# What Does an Imm33-Domain Protein Ask of a Binder?

The target is an immunity protein Imm33 domain-containing protein from an uncultured Capnocytophaga species.

Target sequence: MTNSICEAFHSAYVPIEENAPVICIGSLSEAPIYGSKITDWDENGEEFSIWYLTFGEEVAEETPEEVLTVTELLQQRPILSDFLHLEADFCFIIEADGSYDVFKDS

Starting binder: PPSFEEVKQSPRFRRLLQRVRRRMGLSPSAPLGYPTLMAIYEVMQRTDDDDAVVEEVIRQHRRRIRGRRERLRRRRGDGHHRRR

The predicted pose of the binder on its target:
Amino acid sequence: MTNSICEAFHSAYVPIEENAPVICIGSLSEAPIYGSKITDWDENGEEFSIWYLTFGEEVAEETPEEVLTVTELLQQRPILSDFLHLEADFCFIIEADGSYDVFKDS
Amino acid sequence: PPSFEEVKQSPRFRRLLQRVRRRMGLSPSAPLGYPTLMAIYEVMQRTDDDDAVVEEVIRQHRRRIRGRRERLRRRRGDGHHRRR
Repeated sequence: MTNSICEAFHSAYVPIEENAPVICIGSLSEAPIYGSKITDWDENGEEFSIWYLTFGEEVAEETPEEVLTVTELLQQRPILSDFLHLEADFCFIIEADGSYDVFKDS
Repeated sequence: PPSFEEVKQSPRFRRLLQRVRRRMGLSPSAPLGYPTLMAIYEVMQRTDDDDAVVEEVIRQHRRRIRGRRERLRRRRGDGHHRRR
């Protein structure tokens, strides 16, 4: 299974569960959208990854994180459906006008 | 001084873990990443005030996420692509 973003930027296509959590910071209506798929390790040493999304340019440091499911998130910002299938360590930036950049963090 | 492996089994560490999960909006069984786990371990060694531990761990977590966002911001404007 593939999509155009994963193909264009040489990412494996990662299926994502409708109830998968996404960590969101800021107001979902804001732009730009900064996304990072962070690789980390739990207390048992098991690897996991999770999306962190920041909405807007000016987000105060103390702004609380909110957890949304993929389904909830895509109802608010459907543009994200093309990006959430990227594999771990990928990042993206989506501008208000729909232009975007995608890269793997190093 | 006790190791991280020993401390992570302790009742105090487990309570702190659950409090941090709640503050992050995560389920009681959700994994926490290694930097957050180590922050709990390190900060709890310095104080018996569990409220202070949770606040400091959350502060460190937020700084890490902000730092990642700042790095993305510095890359902004390099070869953008328009969504079809």

Every structure and every effect on binding below is computed, a model's reasonable guess and not a measurement.

## 1. I65L + R82D

The binder's Ile65, in helix 4, packs on the target's Ile25 and Tyr52. Its Arg82, in the C-terminal loop, only grazes the target's Ser99 and Tyr100. Where does the I65L + R82D mutant land relative to the incumbent, here the starting binder?

Prediction: On par, so the incumbent stays. Leu65 keeps Tyr52 but loses Ile25, and Asp82 has no steady contact. Probably little changes because leucine is as greasy as isoleucine and Arg82 has little to lose.

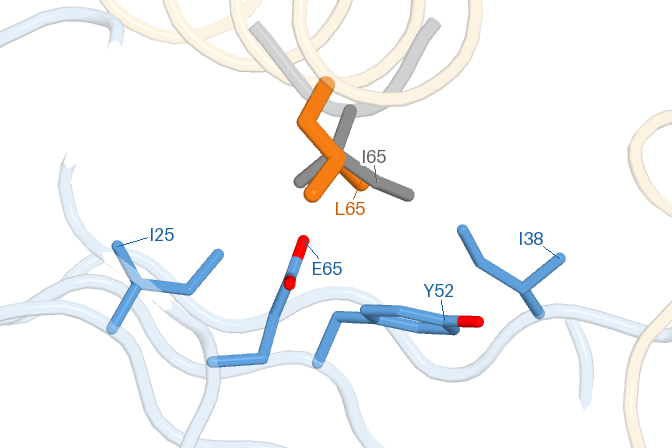
I65L, with the old side chain in gray, the new one in orange and the target's residues, including Ile25 and Tyr52, in blue. In every panel, a dashed line is a polar contact in that particular model; a bond that most other predictions lack is treated as absent in the text.

## 2. L17M + R21M

Both residues sit in binder helix 2, facing the target's Glu43: Leu17 lightly, Arg21 through a salt bridge. Should we expect L17M + R21M to leave binding intact, or change it?

Prediction: Change it, for the worse; the incumbent stays. The modelled pose is too uncertain to read new contacts. A likely factor is that methionine has no charge to offer Glu43, though the two mutations are not separated here.

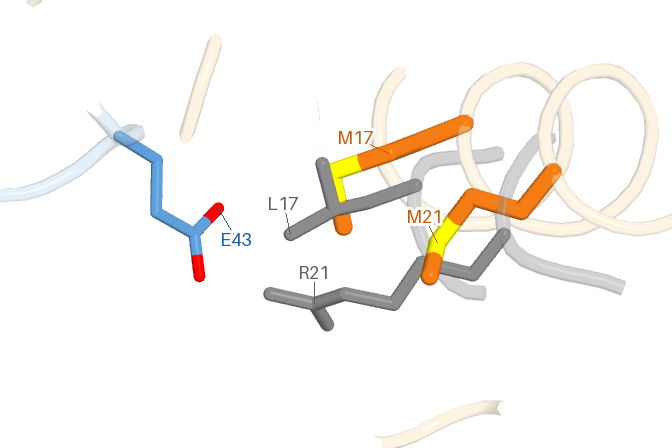
L17M and R21M, with the target's Glu43.

## 3. L17W

Now Leu17 alone changes, from its light touch on the target's Glu43 to a tryptophan. Would you be so kind as to tell me whether this mutant binds more tightly or more loosely than the incumbent?

Prediction: Neither; it binds about as well, and the incumbent stays. Trp17 packs on Glu43, and the binder's Tyr34 now packs on the target's Trp41. Perhaps the gain is small because a large, mostly greasy ring does little for an acid.

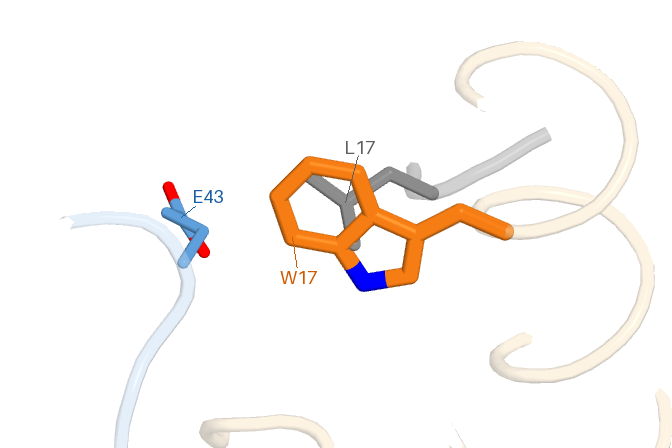
L17W, with the target's Glu43.

## 4. L72F

The binder's Leu72, in helix 4, packs on the target's Tyr34, Cys91 and Phe103. Pick the right word for the L72F mutant's binding: stronger or weaker?

Prediction: Weaker, and the incumbent stays. Again the pose is too uncertain to show where the new side chain goes. Phenylalanine is bulkier and stiffer than leucine, so it may not fit this patch.

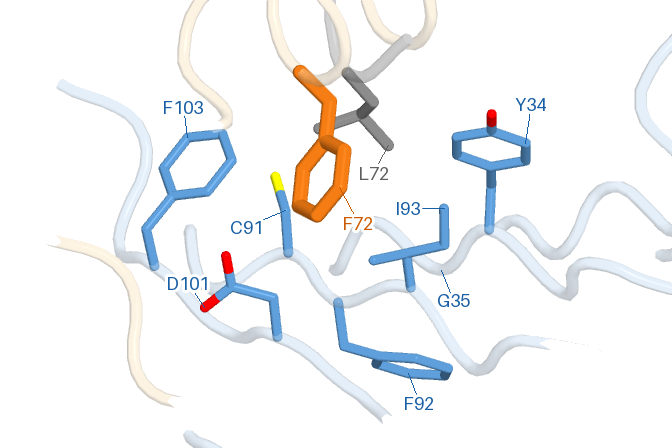
L72F, with target residues including Tyr34, Cys91 and Phe103.

## 5. Y34M + R69Y

The binder's Tyr34, in helix 3, uses its backbone to hydrogen-bond with the target's Asp40 and Trp41. Its Arg69, in helix 4, packs on the target's Tyr34 and Thr54. Claim: the Y34M + R69Y mutant and the incumbent bind about equally. True or false?

Prediction: False; the mutant binds far better and becomes the incumbent. Met34 keeps both backbone bonds. Tyr69 keeps its old contacts, adds packing on Val59, and its side chain hydrogen-bonds to the backbone of Gly56, Glu57 and Val59. Elsewhere, the binder's Arg75 gains a salt bridge with Asp101. Tyrosine plausibly suits this spot by pairing an aromatic ring with a polar hydroxyl, but the two mutations share the credit.

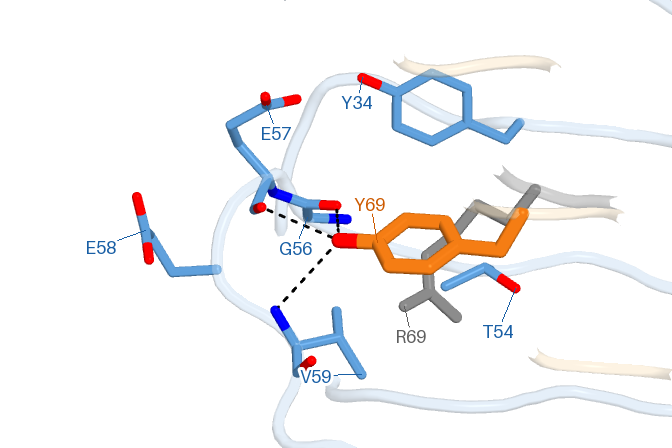
R69Y, with target residues including Tyr34, Thr54, Glu57 and Val59.

## 6. L17M + L72M

Leu17 still only brushes the target's Glu43, and Leu72 still packs on Tyr34, Cys91 and Phe103. Where does the L17M + L72M mutant land?

Prediction: Above the incumbent, whose place it takes. Met17 touches Glu43 as lightly as before. Met72 keeps its three partners and adds Gly35 and Ser36, while the binder's Arg68 gains a hydrogen bond to Ser36 and a salt bridge with Asp105. Methionine's long, flexible side chain may suit the patch, although the pair is never split.

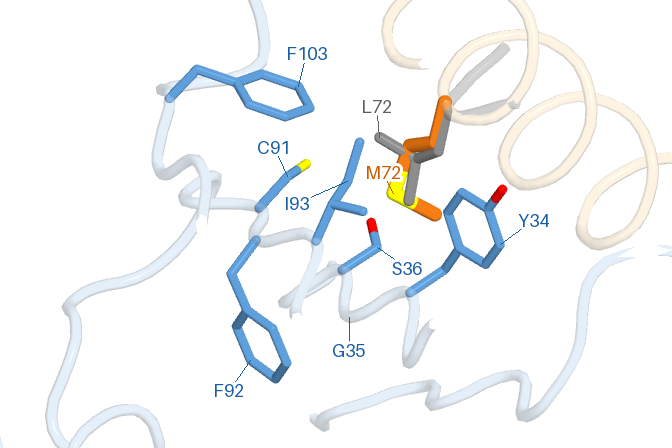
L72M, with target residues including Tyr34, Gly35, Ser36, Cys91 and Phe103.

## 7. Y69F

This mutation removes only a hydroxyl. Tyr69 packs on the target's Tyr34, Thr54 and Val59, and hydrogen-bonds to the backbone of Gly56, Glu57 and Val59. Should we expect binding to stay intact, or change?

Prediction: It stays about intact, and so does the incumbent. Phe69 loses those hydrogen bonds and Val59, but spreads over Gly35, Ser36, Tyr52 and Leu53 while keeping Tyr34 and Thr54. The wider packing perhaps offsets the lost polar contacts.

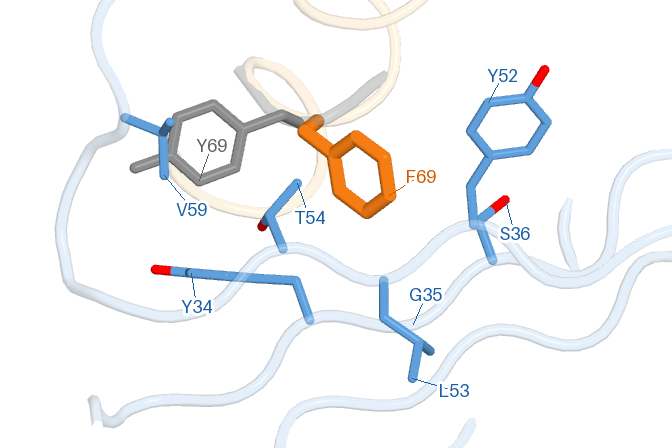
Y69F, with target residues including Tyr34, Tyr52, Thr54 and Val59.

## 8. R66S

The binder's Arg66, in helix 4, packs on the target's Glu61, and its side chain hydrogen-bonds to the backbone of Val59. Would you tell me, please, whether the R66S mutant binds more tightly or more loosely?

Prediction: More tightly, and it becomes the incumbent. Ser66 still packs on Glu61 but gives up the bond to Val59; nearby, the binder's Arg62 packs on Glu62 and Arg63 on Glu61. The lost bond argues against a gain, so the contacts explain this poorly. One possibility is that removing a positive charge eases repulsion in an arginine-crowded helix.

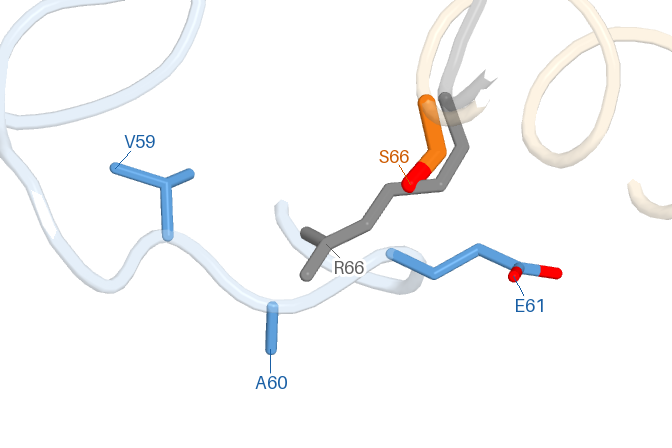
R66S, with the target's Val59, Ala60 and Glu61.

## 9. R73G

The binder's Arg73, in helix 4, packs on the target's Tyr34 and Glu57. Its side chain also forms a salt bridge with Glu57 and a hydrogen bond to that residue's backbone. Stronger or weaker with R73G?

Prediction: Weaker, by a large margin; the incumbent stays. Gly73 has no steady contact, and distant ones go too, including Met34's backbone bond to Asp40. With no side chain, glycine cannot answer Glu57's charge, which is the likeliest reason.

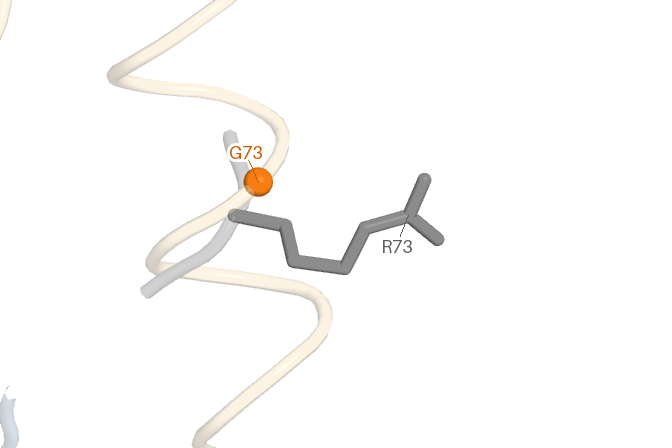
R73G, with the old binder laid onto the new pose; no target residue is close enough to be drawn.

## 10. R21N + R84S

The binder's Arg21 now only skims the target's Glu43, and Arg84, at the C-terminus, skims Gly98, Ser99 and Tyr100. Claim: the R21N + R84S mutant and the incumbent bind about equally. True or false?

Prediction: False; the mutant binds worse, and the incumbent stays. Asn21 has no steady contact, while Ser84 packs on Ser99. The binder's Arg62 and Arg82 also lose packing on Glu62 and Glu95. Losing two positive charges beside an acidic surface may matter, but neither mutation can be singled out.

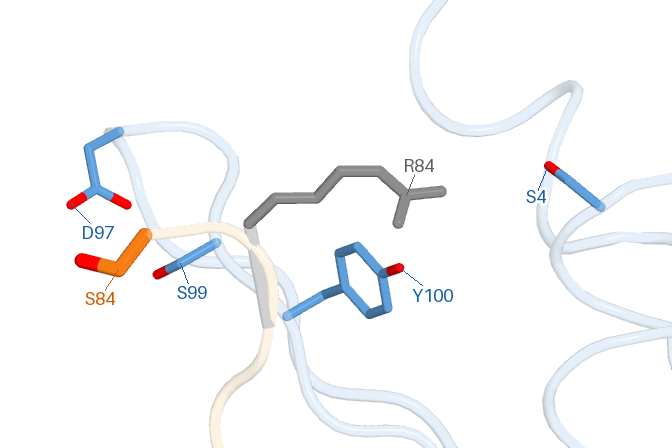
R84S, with target residues including Ser99 and Tyr100.

## 11. P35Q + R75L

The binder's Pro35, in helix 3, sits lightly by the target's Asp40. Arg75, in helix 4, forms a salt bridge with Asp101 and packs on Phe103. Where does P35Q + R75L land?

Prediction: Below the incumbent, which stays. Gln35 touches Asp40 as lightly as before. Leu75 keeps Phe103 but loses Asp101, and the binder's Arg68 loses its links to Ser36 and Asp105. Leucine's lack of charge is a likely contributor, with the pair unseparated.

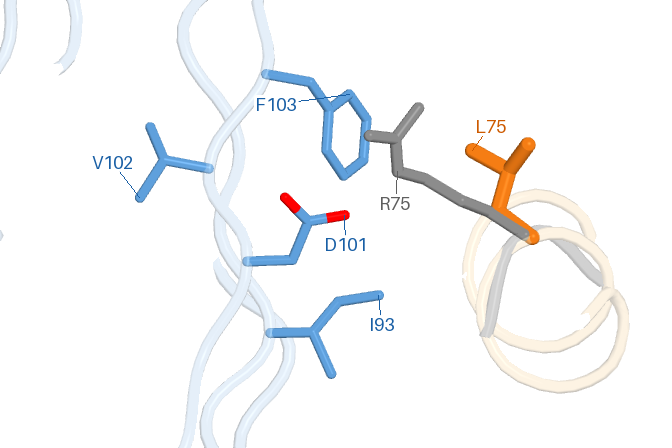
R75L, with target residues including Asp101 and Phe103.

## 12. R62V + R82Q

The binder's Arg62 packs on the target's Glu62, and its side chain hydrogen-bonds to that residue's backbone. Arg82 now packs on Glu95 and Tyr100 and forms a salt bridge with Glu95. Should we expect R62V + R82Q to change binding?

Prediction: Yes, for the worse; the incumbent stays. Val62 shifts to Glu61, and Gln82 makes a backbone-to-backbone bond with Tyr100 but loses Glu95. Neither new side chain carries a charge to meet these acids, a probable shared cause.

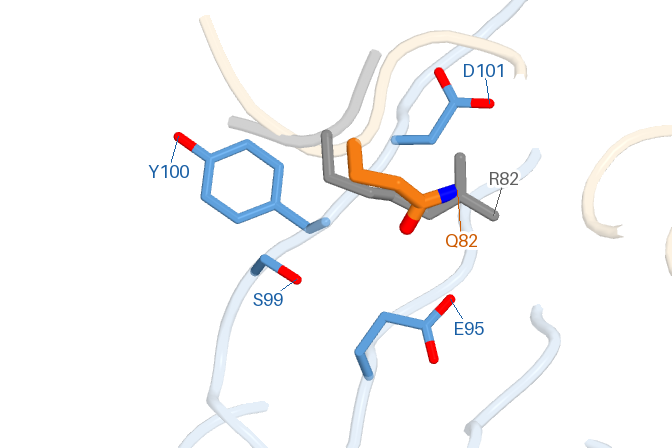
R82Q, with target residues including Glu95 and Tyr100.

## 13. R63F + R75T

The binder's Arg63 packs on the target's Glu61, and Arg75 holds Asp101 and Phe103 as before. Does the R63F + R75T mutant bind more tightly or more loosely, would you say?

Prediction: Much more loosely, unfortunately, and the incumbent stays. Phe63 finds no steady contact; Thr75 keeps Phe103 but not Asp101. Both mutations remove a positive charge near an acid, which may explain the loss without dividing the blame.

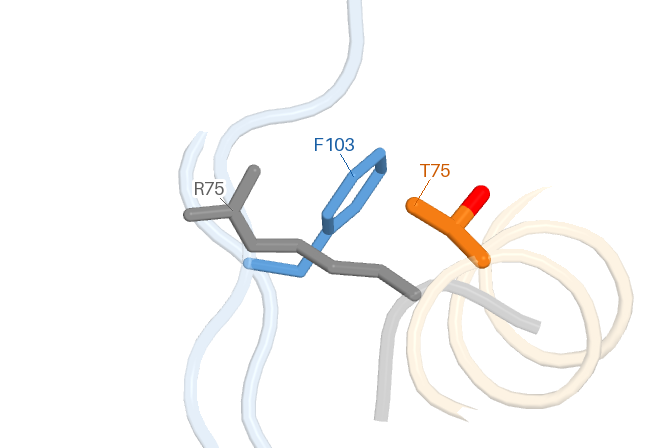
R75T, with the old binder laid onto the new pose and the target's Phe103 drawn.

## 14. G25L + R75D

The binder's Gly25, in a loop, lies near the target's Val67 with little contact. Arg75 again bridges to Asp101 and packs on Phe103. Pick a word for G25L + R75D: stronger or weaker?

Prediction: Weaker, and by a lot; the incumbent stays. The pose is too uncertain to give new contacts. An aspartate placed near Asp101 would meet like charge, a plausible cause, though G25L may contribute.

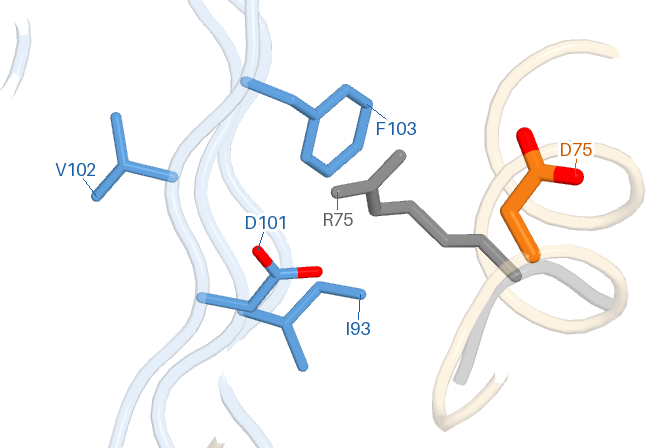
R75D, with the mutant laid onto the earlier design's pose and target residues including Asp101 and Phe103.

## 15. P31I + R68W

The binder's Pro31, in a loop, packs on the target's Phe48. Arg68, in helix 4, hydrogen-bonds to Ser36, packs on Ile38 and forms a salt bridge with Asp105. Claim: P31I + R68W leaves binding about equal. True or false?

Prediction: False; the mutant binds far worse, and the incumbent stays. Ile31 packs on Asp42 as well as Phe48. Trp68 packs on Tyr34, Ser36, Tyr52 and Thr54, but cannot replace the charge facing Asp105. That may hurt, yet this pair alone cannot say which mutation matters.

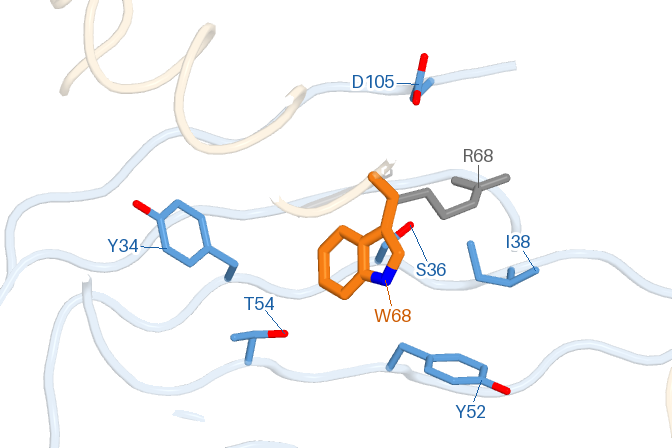
R68W, with target residues including Tyr34, Ser36, Tyr52 and Asp105.

## 16. P31I

Now Arg68 is left alone, and only Pro31, packed on the target's Phe48, changes. Where does this mutant land?

Prediction: Far below the incumbent, which stays. Ile31 keeps Phe48 and gains Asp42, so its own contacts do not explain the drop. Proline is unusually rigid, and losing it may unsettle the loop; the binder's Leu37, Arg63 and Arg68 each lose a contact.

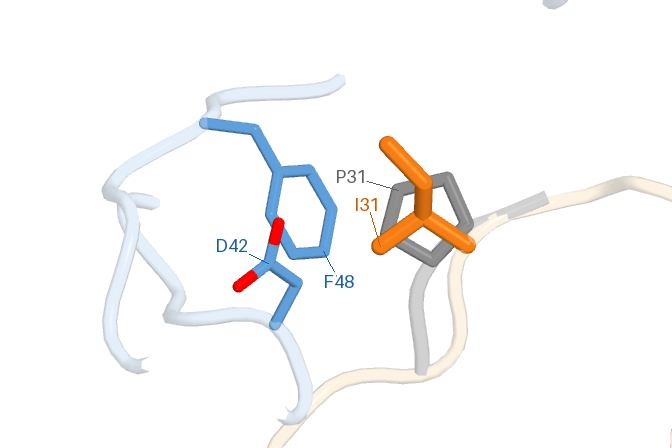
P31I, with the target's Asp42 and Phe48.

## 17. R83F

The binder's Arg83, in the C-terminal loop, packs on the target's Phe9 and Tyr100 and shares a backbone-to-backbone hydrogen bond with Tyr100. Should we expect R83F to leave binding intact?

Prediction: Yes, about intact, and the incumbent stays. Phe83 keeps all these contacts. Arg83 has no salt bridge to lose, and an aromatic ring is at home beside Phe9 and Tyr100, which probably accounts for the tie.

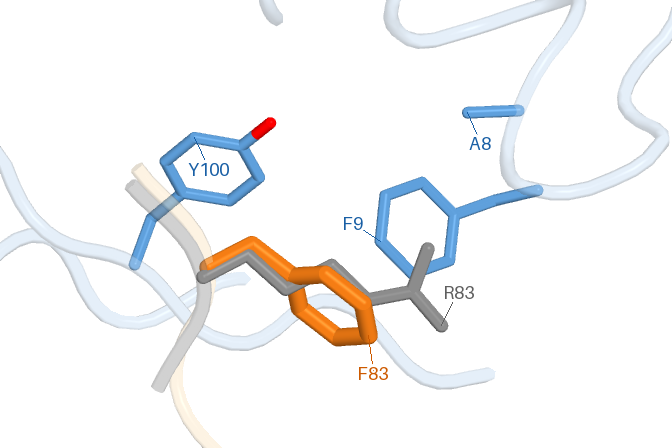
R83F, with the target's Ala8, Phe9 and Tyr100.

## 18. P31E + R82Y

Pro31 packs on the target's Phe48; Arg82 packs on Glu95 and Tyr100 and bridges to Glu95. Would the P31E + R82Y mutant bind more tightly or more loosely?

Prediction: Far more loosely, and the incumbent stays. Glu31 leaves Phe48 and sits against Asp42, acid beside acid. Tyr82 packs on Phe9 and Tyr100 but gives up Glu95. Losing Pro31 may be enough by itself, since P31I also fares badly without adding a charge.

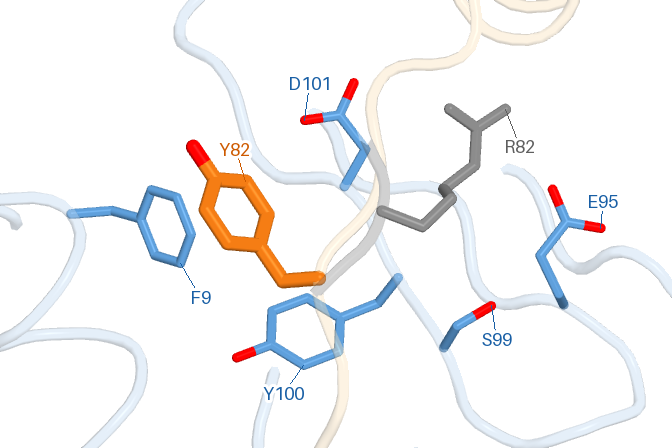
R82Y, with target residues including Phe9, Glu95 and Tyr100.

## 19. L37F + S66Y

The binder's Leu37, in helix 3, packs on the target's Asp42 and Glu43, and Ser66 packs on Glu61. Stronger or weaker with L37F + S66Y?

Prediction: Neither; about equal, and the incumbent stays. Phe37 keeps both contacts, and Tyr66 adds Ala60 to Glu61. Both sites seem to accept a larger uncharged side chain, at least together.

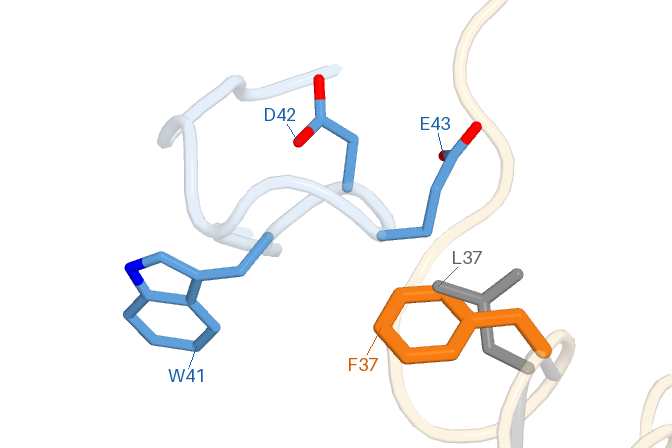
L37F, with the target's Trp41, Asp42 and Glu43.

## The best design

The overall best is the R66S mutant, which carries L17M, Y34M, R66S, R69Y and L72M. It is predicted to bind far better than the starting binder.

Final binder: PPSFEEVKQSPRFRRLMQRVRRRMGLSPSAPLGMPTLMAIYEVMQRTDDDDAVVEEVIRQHRRRISGRYERMRRRRGDGHHRRR

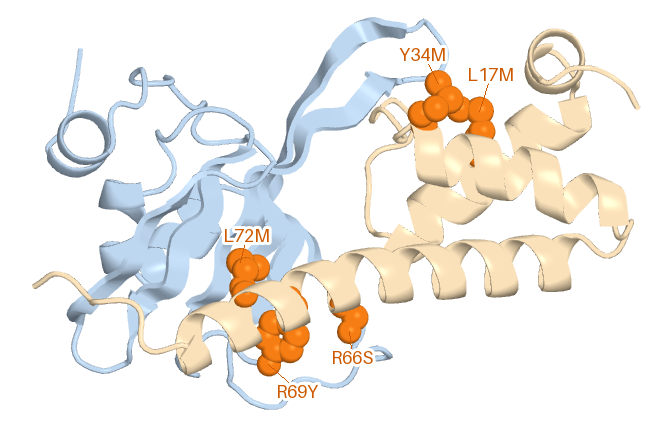
The whole final complex, with the target in pale blue, the binder in pale orange and the side chains that differ from the start as orange spheres.

## What this target wants from a binder

The predictions favor a binder whose helix 4 carries most of the interface. At position 69 they favor an aromatic ring over the target's Tyr34 and Thr54; the hydroxyl looks optional. At 72, flexible methionine looks promising and phenylalanine a poor fit.

Around these, the target's acids call for arginine. Arg73, facing Glu57, has the clearest support, because glycine alone costs so much. Arg75, facing Asp101, fares badly as leucine, threonine or aspartate, though always with a partner mutation. Arg62, Arg68 and Arg82 look worth keeping on similar, shared evidence. More arginine is not always better: position 66 does well as serine, and tyrosine seems tolerated there.

Outside helix 4, the predictions favor keeping Pro31, since isoleucine alone is costly. Position 34 works mainly through its backbone, and positions 17 and 83 tolerate a large aromatic residue. What to avoid, then, is stripping positive charge from beside the target's acids, placing new acids there, or disturbing the proline loop.